Designing a minibinder against a bacterial acyl-CoA dehydrogenase/oxidase C-terminal domain-containing protein

The starting design was a helical minibinder of 73 residues, lying across a largely helical face of the target, an acyl-CoA dehydrogenase/oxidase C-terminal domain-containing protein.

Target sequence: MPVPRRDRLGAEGQGKDIIYHGVSPVYLIGLGAAWHGVARGALATVTQYALGTVHRDFDRRLADYQVLRQQLGEAKVLVESLRPWQAALAEQLDELQAAGRPQGELLMPLTEFKVHAAEVANKVARLALDVSGGYGYRRGPLERAFRDARAAIGMGPSNNIAREWIGKSLVGLPLELFEAGGE

Starting binder: MSDPMEEFRRLARLIFTGNYEEAGEEIVELARRNPKDFAELMMEDFTDAEDALQFVAILGIGFQKDEERRRRR

In silico complex, binder last:
């Protein structure tokens, strides 16, 4: 959907920034949900690693160190911030569909969720690598989560662009999506 | 009415055989029909996804095709 608002987008240059596959509300919740899943998977994986890994010299699991528990707790808080937010937005999208109302009414809340989900995935993936040390850099779930989460920041719209959109909306300025509705 | 598991199996077959444009279009149709179920499936699939970036790319192709179709009307 990168060019859904022809009359608004016509004021900008042609064809620029078509790298977005639309500001479709459904696409945004899909991306946010995907990054939510990545964060869940990374946390679950590193938690099991911390429970199962014994530091032989001190007869302690990684989970038995206070600093590592603090990092796991931080990651848990971040992941849990996504669950109720995603559920509420998804339900609101269903309600708009059932009422025959345009889902674009949720465009900014969904953009906010996508930005946050990508940030959470990044933070959780980094914490998981920190807790797991060298294990996290081996081919496997944590290494994949880290690479996927890093890419999430730049996927359409990038978090920097999305934040500017949210700011415009907040202060009452019109959104001029840089998709080429113009021409 | 479609069985959700049958829809999932059909989608998996499209992706496995390299039919990425059709797979993307199927994902978009499922998402528009039931956004809540779509979000749950996305989150579940990406909890243990092996190729998350490929799947997101397929999703983007589907939405791009859907937008092109809607603009031509």
């Amino acid at each position: 959907m990168p060019v859904p608002r022809r009359d608004r987008l016509g004021a900008e240059g042609q064809g620029k920034d078509i790298i977005y596959h639309g500001v479709s509300p459904v696409y945004l919740i899909g991306l946010g949900a995907a990054w939510h899943g990545v964060a869940r998977g990374a946390l679950a994986t590193v938690t099991q690693y911390a429970l199962g890994t014994v530091h032989r010299d001190f007869d302690r699991r990684l989970a038995d160190y206070q600093v590592l528990r603090q990092q796991l707790g931080e990651a848990k808080v971040l992941v849990e911030s996504l669950r109720p937010w995603q559920a509420a937005l998804a339900e609101q999208l269903d309600e708009l569909q059932a009422a025959g109302r345009p889902q674009g009414e949720l465009l900014m809340p969904l953009t906010e969720f996508k930005v946050h989900a990508a940030e959470v995935a990044n933070k959780v993936a980094r914490l998981a690598l920190d807790v797991s040390g060298g294990y996290g850099y081996r081919r496997g779930p944590l290494e994949r989560a880290f690479r996927d989460a890093r890419a999430a920041i730049g996927m359409g719209p990038s978090n920097n662009i999305a934040r500017e959109w949210i700011g415009k909306s907040l202060v009452g300025l019109p959104l001029e999506l840089f998709e080429a509705g113009g021409e | 009415m479609s069985d959700p598991m049958e829809e999932f199996r059909r989608l998996a077959r499209l992706i496995f055989t390299g039919n990425y444009e059709e797979a993307g279009e199927e994902i978009v149709e499922l998402a528009r029909r039931n956004p809540k179920d779509f979000a749950e499936l996305m989150m579940e699939d990406f909890t243990d996804a092996e190729d998350a970036l490929q799947f997101v790319a397929i999703l983007g192709i589907g939405f791009q095709k859907d937008e092109e179709r809607r603009r031509r009307r």

Its third helix lay along the target's V26 to R40 and also reached A90 to D94. Its fourth helix covered the target's Y27, W35, D148, A151 and M155, while the end of its second hydrogen-bonded to the target's Q97. All structures and outcomes here were computed, so they are plausible but untested predictions. Each design below changed binder residues in the template, meaning the best design up to that point.

With E40->M + F63->Y, the binder was predicted to grip the target far worse. In the third helix, E40 had only grazed the target's Q86, whereas F63, in the fourth, had packed against the target's V26 and Y27. Tyrosine's hydroxyl might suit that greasy patch poorly, but no reliable pose emerged to test the idea.

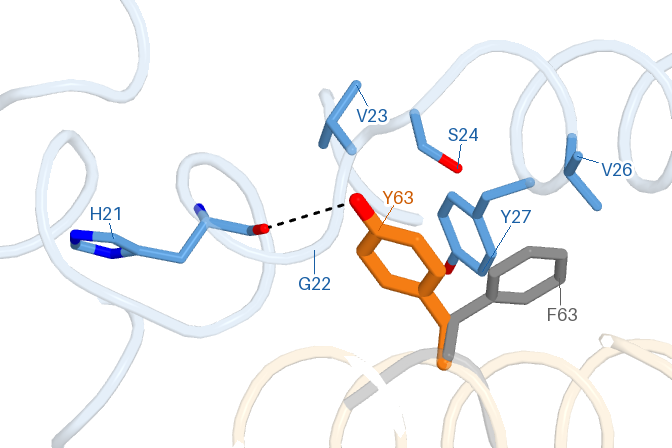
F63->Y near the target's S24, V26 and Y27, with the old side chain gray, the new one orange and target residues blue. Only one of the repeated predictions is pictured each time, with dashes for its possible hydrogen bonds; the text counts only contacts that most of the models share.

R32->S + K36->H was likely a setback. R32 had made a backbone hydrogen bond to the target's Q97, and K36 had rested on the target's A90 with a backbone hydrogen bond to D94. Two long, positive side chains were lost together, and the uncertain placement left the cause open.

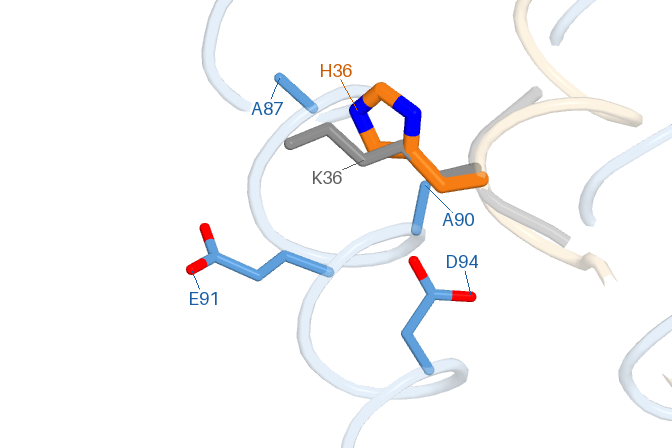
K36->H near the target's A90, E91 and D94.

Next came M43->I + E67->R, which lowered the predicted affinity sharply. M43 had lain against the target's A33, H36 and R40, while E67 only brushed its H21 and G22. Isoleucine branches close to the backbone and may have lacked methionine's reach, though the model gave no dependable pose.

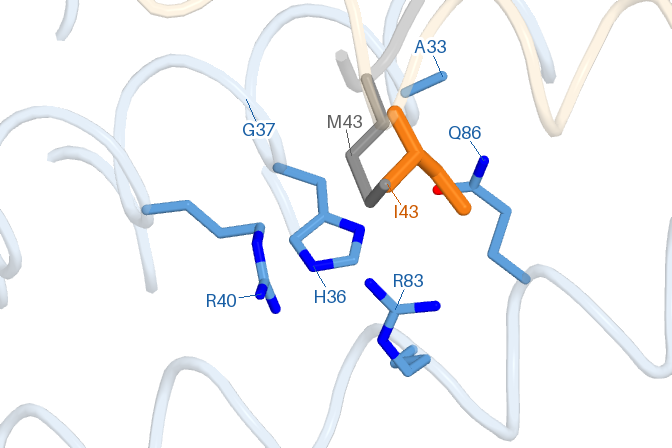
M43->I near the target's A33, H36 and R40.

Once R32->Y + A49->G was made, the predicted interaction was strengthened, and this became the template. At the end of the second helix, Y32 kept the backbone bond to the target's Q97 and added packing on V26, a good partner for an aromatic ring. Loop position 49 stayed marginal, near the target's R144. The binder also shifted, gaining contacts with the target's I29, L31 and W35 but losing the backbone bond to D94, so the ring may be only part of the explanation.

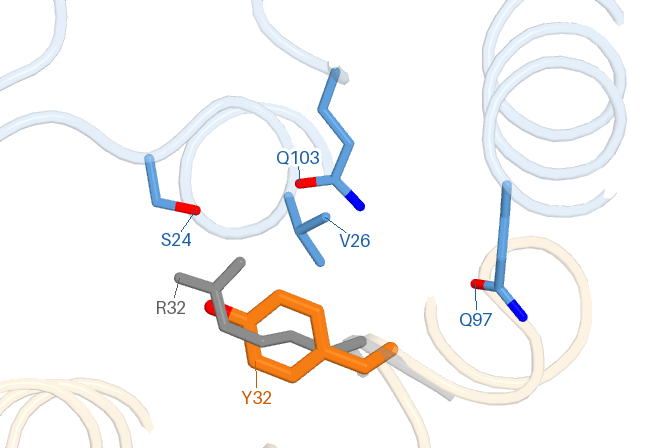
R32->Y near the target's S24, V26, Q97 and Q103.

With A31->L + N34->F, the modelled grip was worse. L31 of the binder met the target's V26 as alanine had, and F34 in the loop hardly reached the target's D94. The extra bulk found no new partners, and the binder shifted, losing R33's backbone bond to the target's Q97.

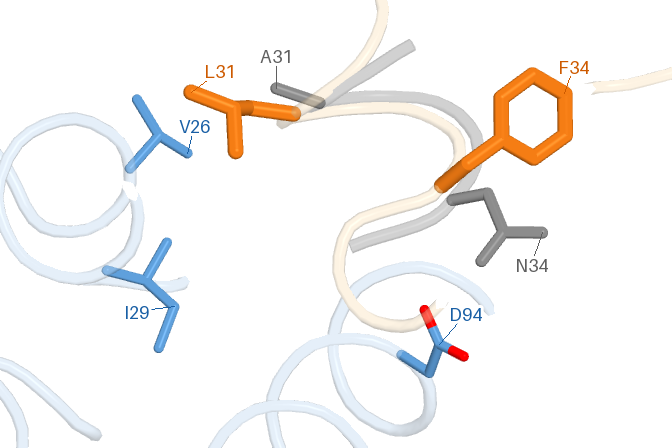
A31->L + N34->F near the target's V26, I29 and D94.

M42->Q + M43->Y was likely a major setback. These third-helix methionines had covered the target's G30, A33, H36 and R40. Both replacements brought polar groups to the interface, but without a trustworthy pose neither could be singled out.

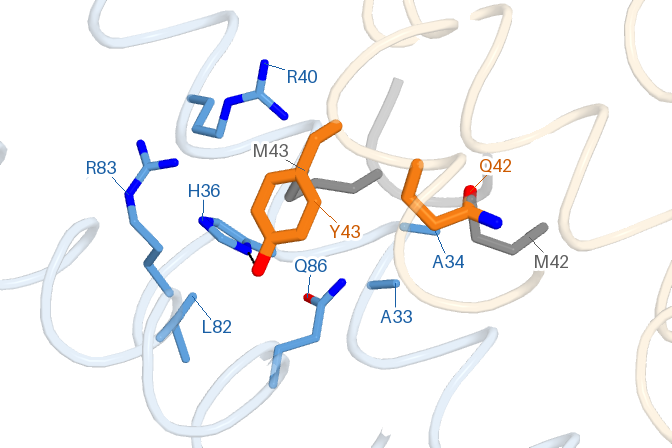
M42->Q + M43->Y near the target's A33, A34, H36 and R40.

The pair P35->E + A39->D lowered the computed affinity greatly. P35 had sat on the target's L93 and D94, and A39 on its I29 and Q86. No convincing pose was found. Burying acids beside hydrophobic side chains and an aspartate would plausibly be costly.

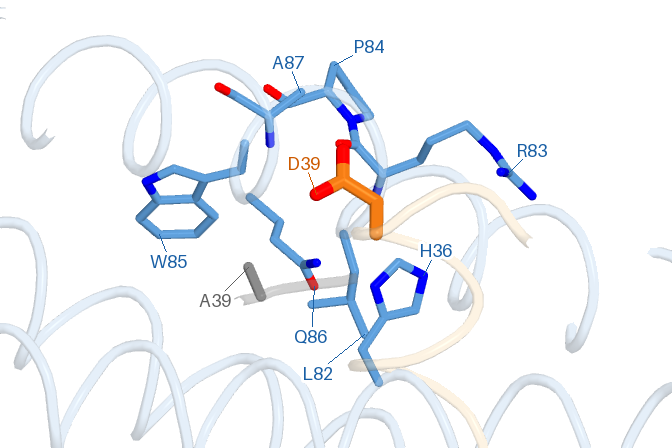
A39->D, laid onto the earlier design's pose, near the target's H36, R83 and Q86.

Once L53->I + K65->E was made, the modelled interaction grew stronger, and both changes were carried forward. In the fourth helix, I53 stayed on the target's D148 and A151 but left W35, and position 65 had no stable contact before or after. These local contacts did not explain the gain. The binder did resettle: it lost its backbone bonds to the target's Q97, Y32 made one to Q103, and K36 regained its bond to D94.

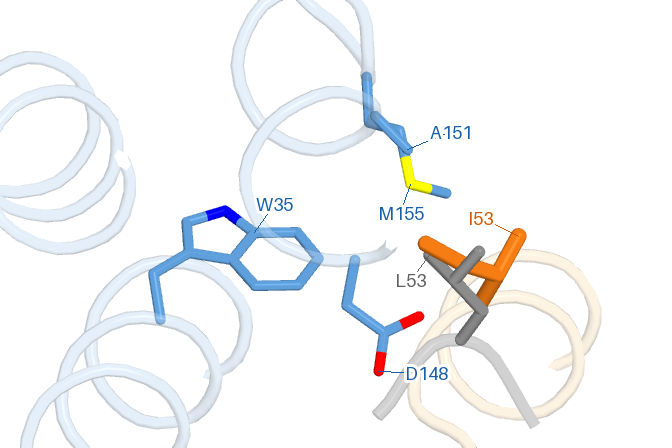
L53->I near the target's W35, D148, A151 and M155.

With M43->Y + A52->V, the binder was predicted to grip better, and it became the template. Y43 traded the target's A33 for G37, kept H36 and R40, and added a backbone hydrogen bond to R40. A flat ring can lie close over a glycine, which may have helped. V52 rested on the target's D148 as alanine had, and a shift brought I53 onto the target's W35 and M155 while F46 left A34 and G37. Tyrosine was evidently acceptable at 43, casting suspicion on M42->Q in the earlier pairing.

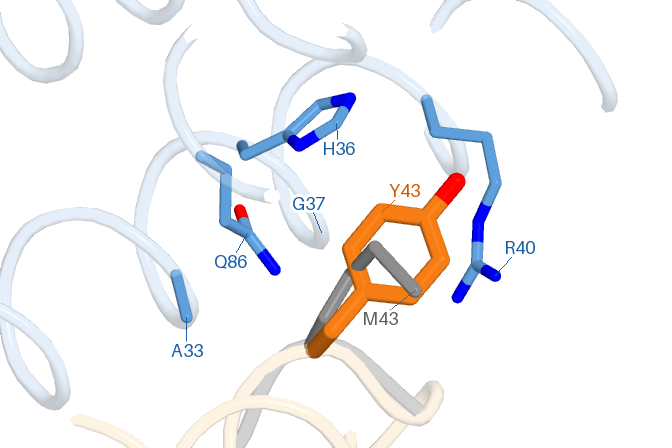
M43->Y near the target's H36, G37 and R40.

M42->Q + G60->A was likely a large step back. M42 had covered the target's G30, A33 and A34, whereas glutamine left them and hydrogen-bonded to R40. A60, in the fourth helix, gained packing on the target's Y27, but the backbone bonds to its Q103 and D94 disappeared. A new polar bond apparently could not make up for these losses.

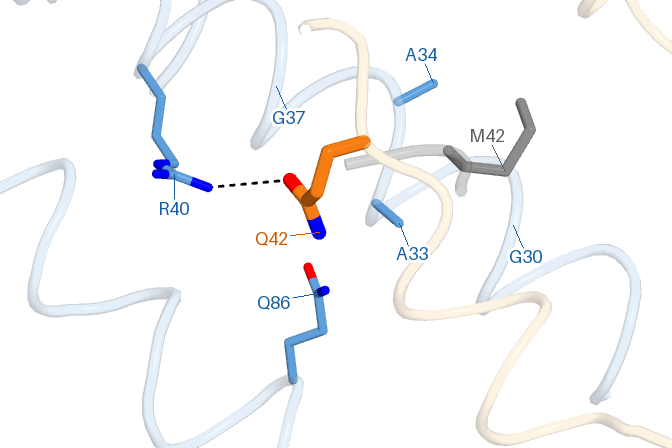
M42->Q near the target's G30, A33, A34 and R40.

Then came V56->Q + G60->A, which lowered the predicted affinity. V56 had nestled among the target's Y27, L31, W35 and M155, with a backbone bond to Y27. Glutamine kept only L31 and M155, although A60 again met Y27. An amide probably suited this hydrophobic pocket poorly, but the alanine may have shared the blame.

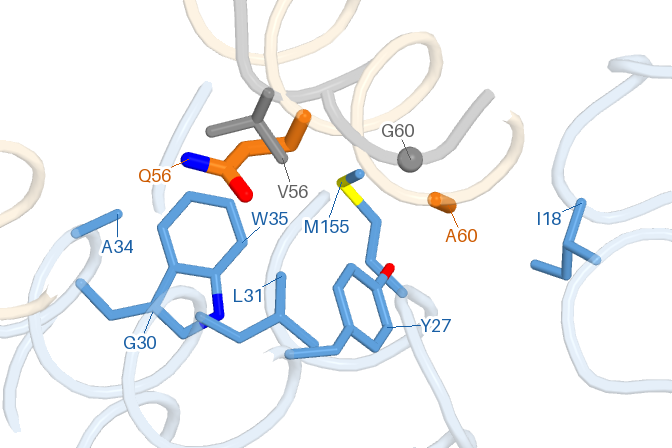
V56->Q + G60->A near the target's Y27, L31, W35 and M155.

Once N34->H + A39->V was made, the predicted interaction remained about as before, and the template was kept. Valine turned glancing contacts with the target's I29, Q86 and A90 into real packing, while histidine lost the faint touch on its D94. K36's backbone bond to the target's D94 also went, so gains and losses may have cancelled.

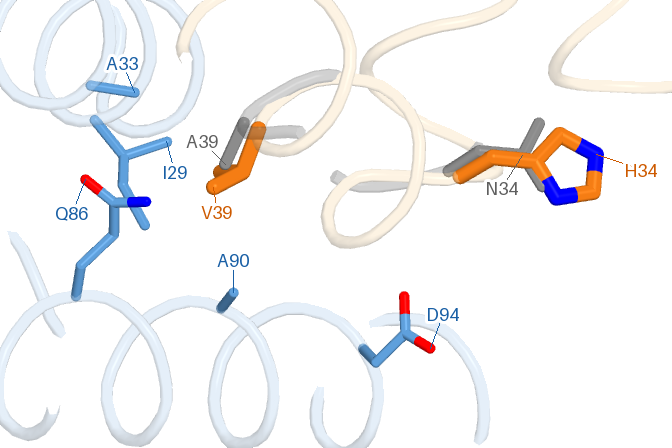
N34->H + A39->V near the target's I29, Q86, A90 and D94.

With M42->A + I53->M, the computed grip was worse. A42 still met the target's G30, A33 and A34, and M53 still met its W35, D148, A151 and M155. Unchanged partners offered no explanation, though alanine fills less space and methionine is more flexible than isoleucine.

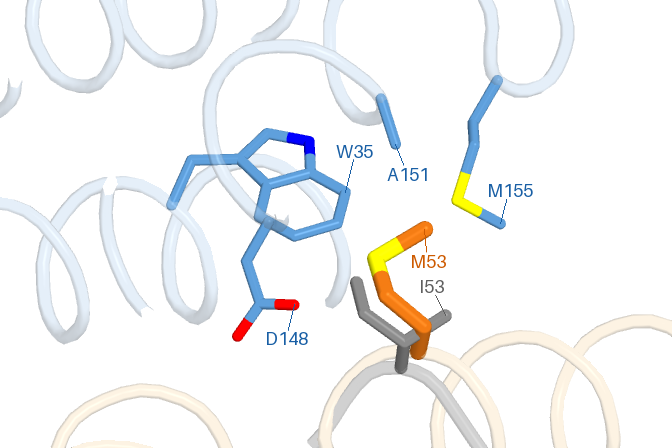
I53->M near the target's W35, D148, A151 and M155.

M42->Q + D45->T was likely a severe setback. Q42 stayed on the target's G30 and A33 but lost A34, and loop position 45 gave up its slight contact with the target's R40. The binder moved, and Y32 lost its bonds to the target's S24 and Q103. Glutamine at 42 had now fared badly with different companion changes, suggesting that this nonpolar surface disfavored an amide.

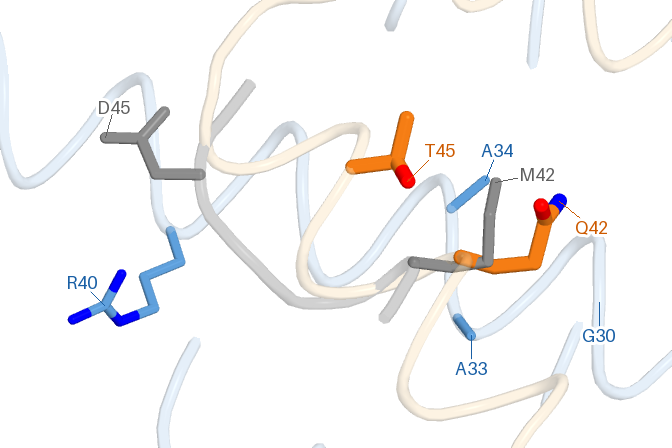
M42->Q + D45->T near the target's G30, A33, A34 and R40.

The combination Y32->L + V56->W lowered the expected affinity steeply. Leucine kept the target's V26 but lost the hydrogen bonds to S24 and Q103. W56 hydrogen-bonded to the target's Y27 and reached G30, yet it left the target's W35, as did the binder's I53. The large ring may have crowded the pocket, and a new salt bridge from E44 to the target's R40 did not rescue the design.

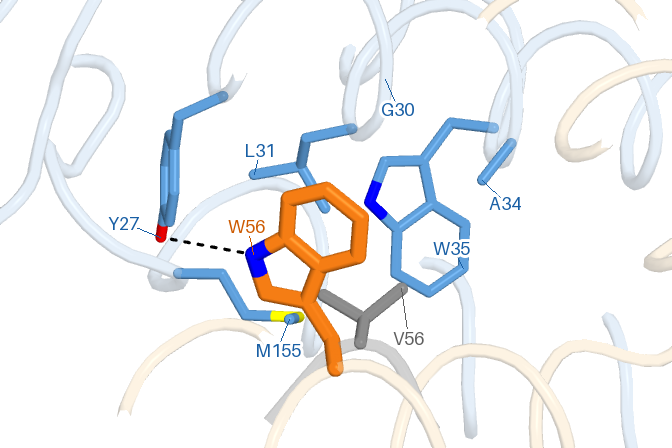
V56->W near the target's Y27, G30, L31, W35 and M155.

Once P35->V + F63->V was made, the predicted interaction was badly undermined. V35 added contacts with the target's I29 and A90, but V63 abandoned the target's S24, V26 and Y27 for G22. The pose shifted, and K36 lost its salt bridge to the target's E91. Valine was probably too small to replace the ring.

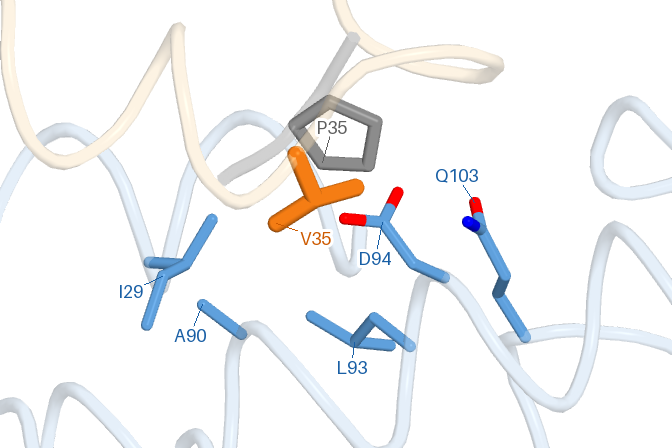
P35->V near the target's I29, A90, L93 and D94.

With A31->L + F63->M, the modelled grip was far worse. The binder's L31 firmed up a light contact with the target's V26, but M63 kept only Y27 of the ring's partners. As the binder shifted, Y32 left the target's S24 and V26, and D48 came near the like-charged D148 of the target. Either change could have caused the rearrangement.

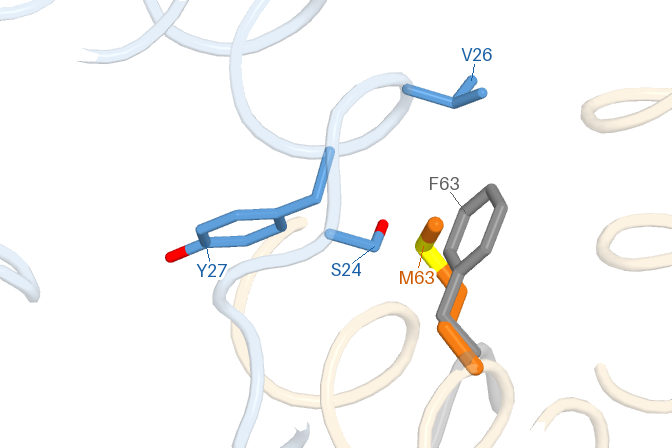
F63->M, with the old binder laid onto the new pose, near the target's S24, V26 and Y27.

The best design overall carried R32->Y + M43->Y + A49->G + A52->V + L53->I + K65->E. It was predicted to bind far better than the starting design, with a confidently modelled interface.

Final binder: MSDPMEEFRRLARLIFTGNYEEAGEEIVELAYRNPKDFAELMYEDFTDGEDVIQFVAILGIGFQEDEERRRRR

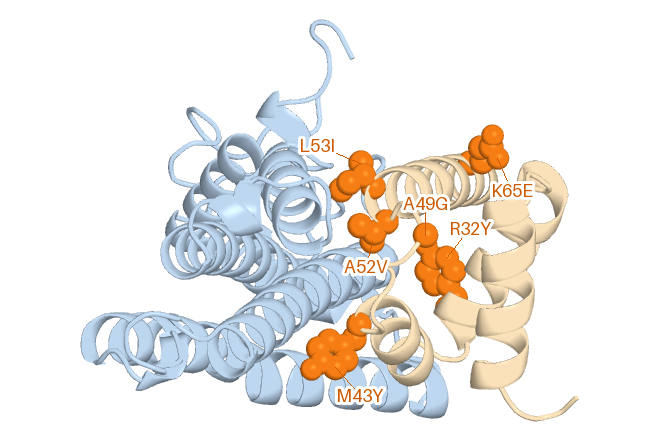
The whole final complex, with the target pale blue, the binder pale orange and side chains that differ from the start as orange spheres.

Because changes came in pairs, the lessons for single positions are inferences. The predictions favored a hydrophobic core with polar contacts around its edge. In that core, the binder's M42 covered the target's G30, A33 and A34, and compact, branched I53 and V56 fitted around the target's W35 and M155. Aromatic rings flanked it: F38 on the target's V26 and G30, F63 on its V26 and Y27, and Y43 along its H36, G37 and R40. At the edge, Y32 combined packing with hydrogen bonds to the target's S24 and Q103, P35 rested on the target's L93, and K36 supplied a positive charge for the target's E91.

The predictions argued against glutamine at binder positions 42 and 56, alanine at 42, tryptophan at 56, acids at 35 and 39, leucine at 31 and the replacements tried for F63. They favored keeping the nonpolar surface snugly covered, since a new hydrogen bond or salt bridge did not compensate in designs that lost that packing.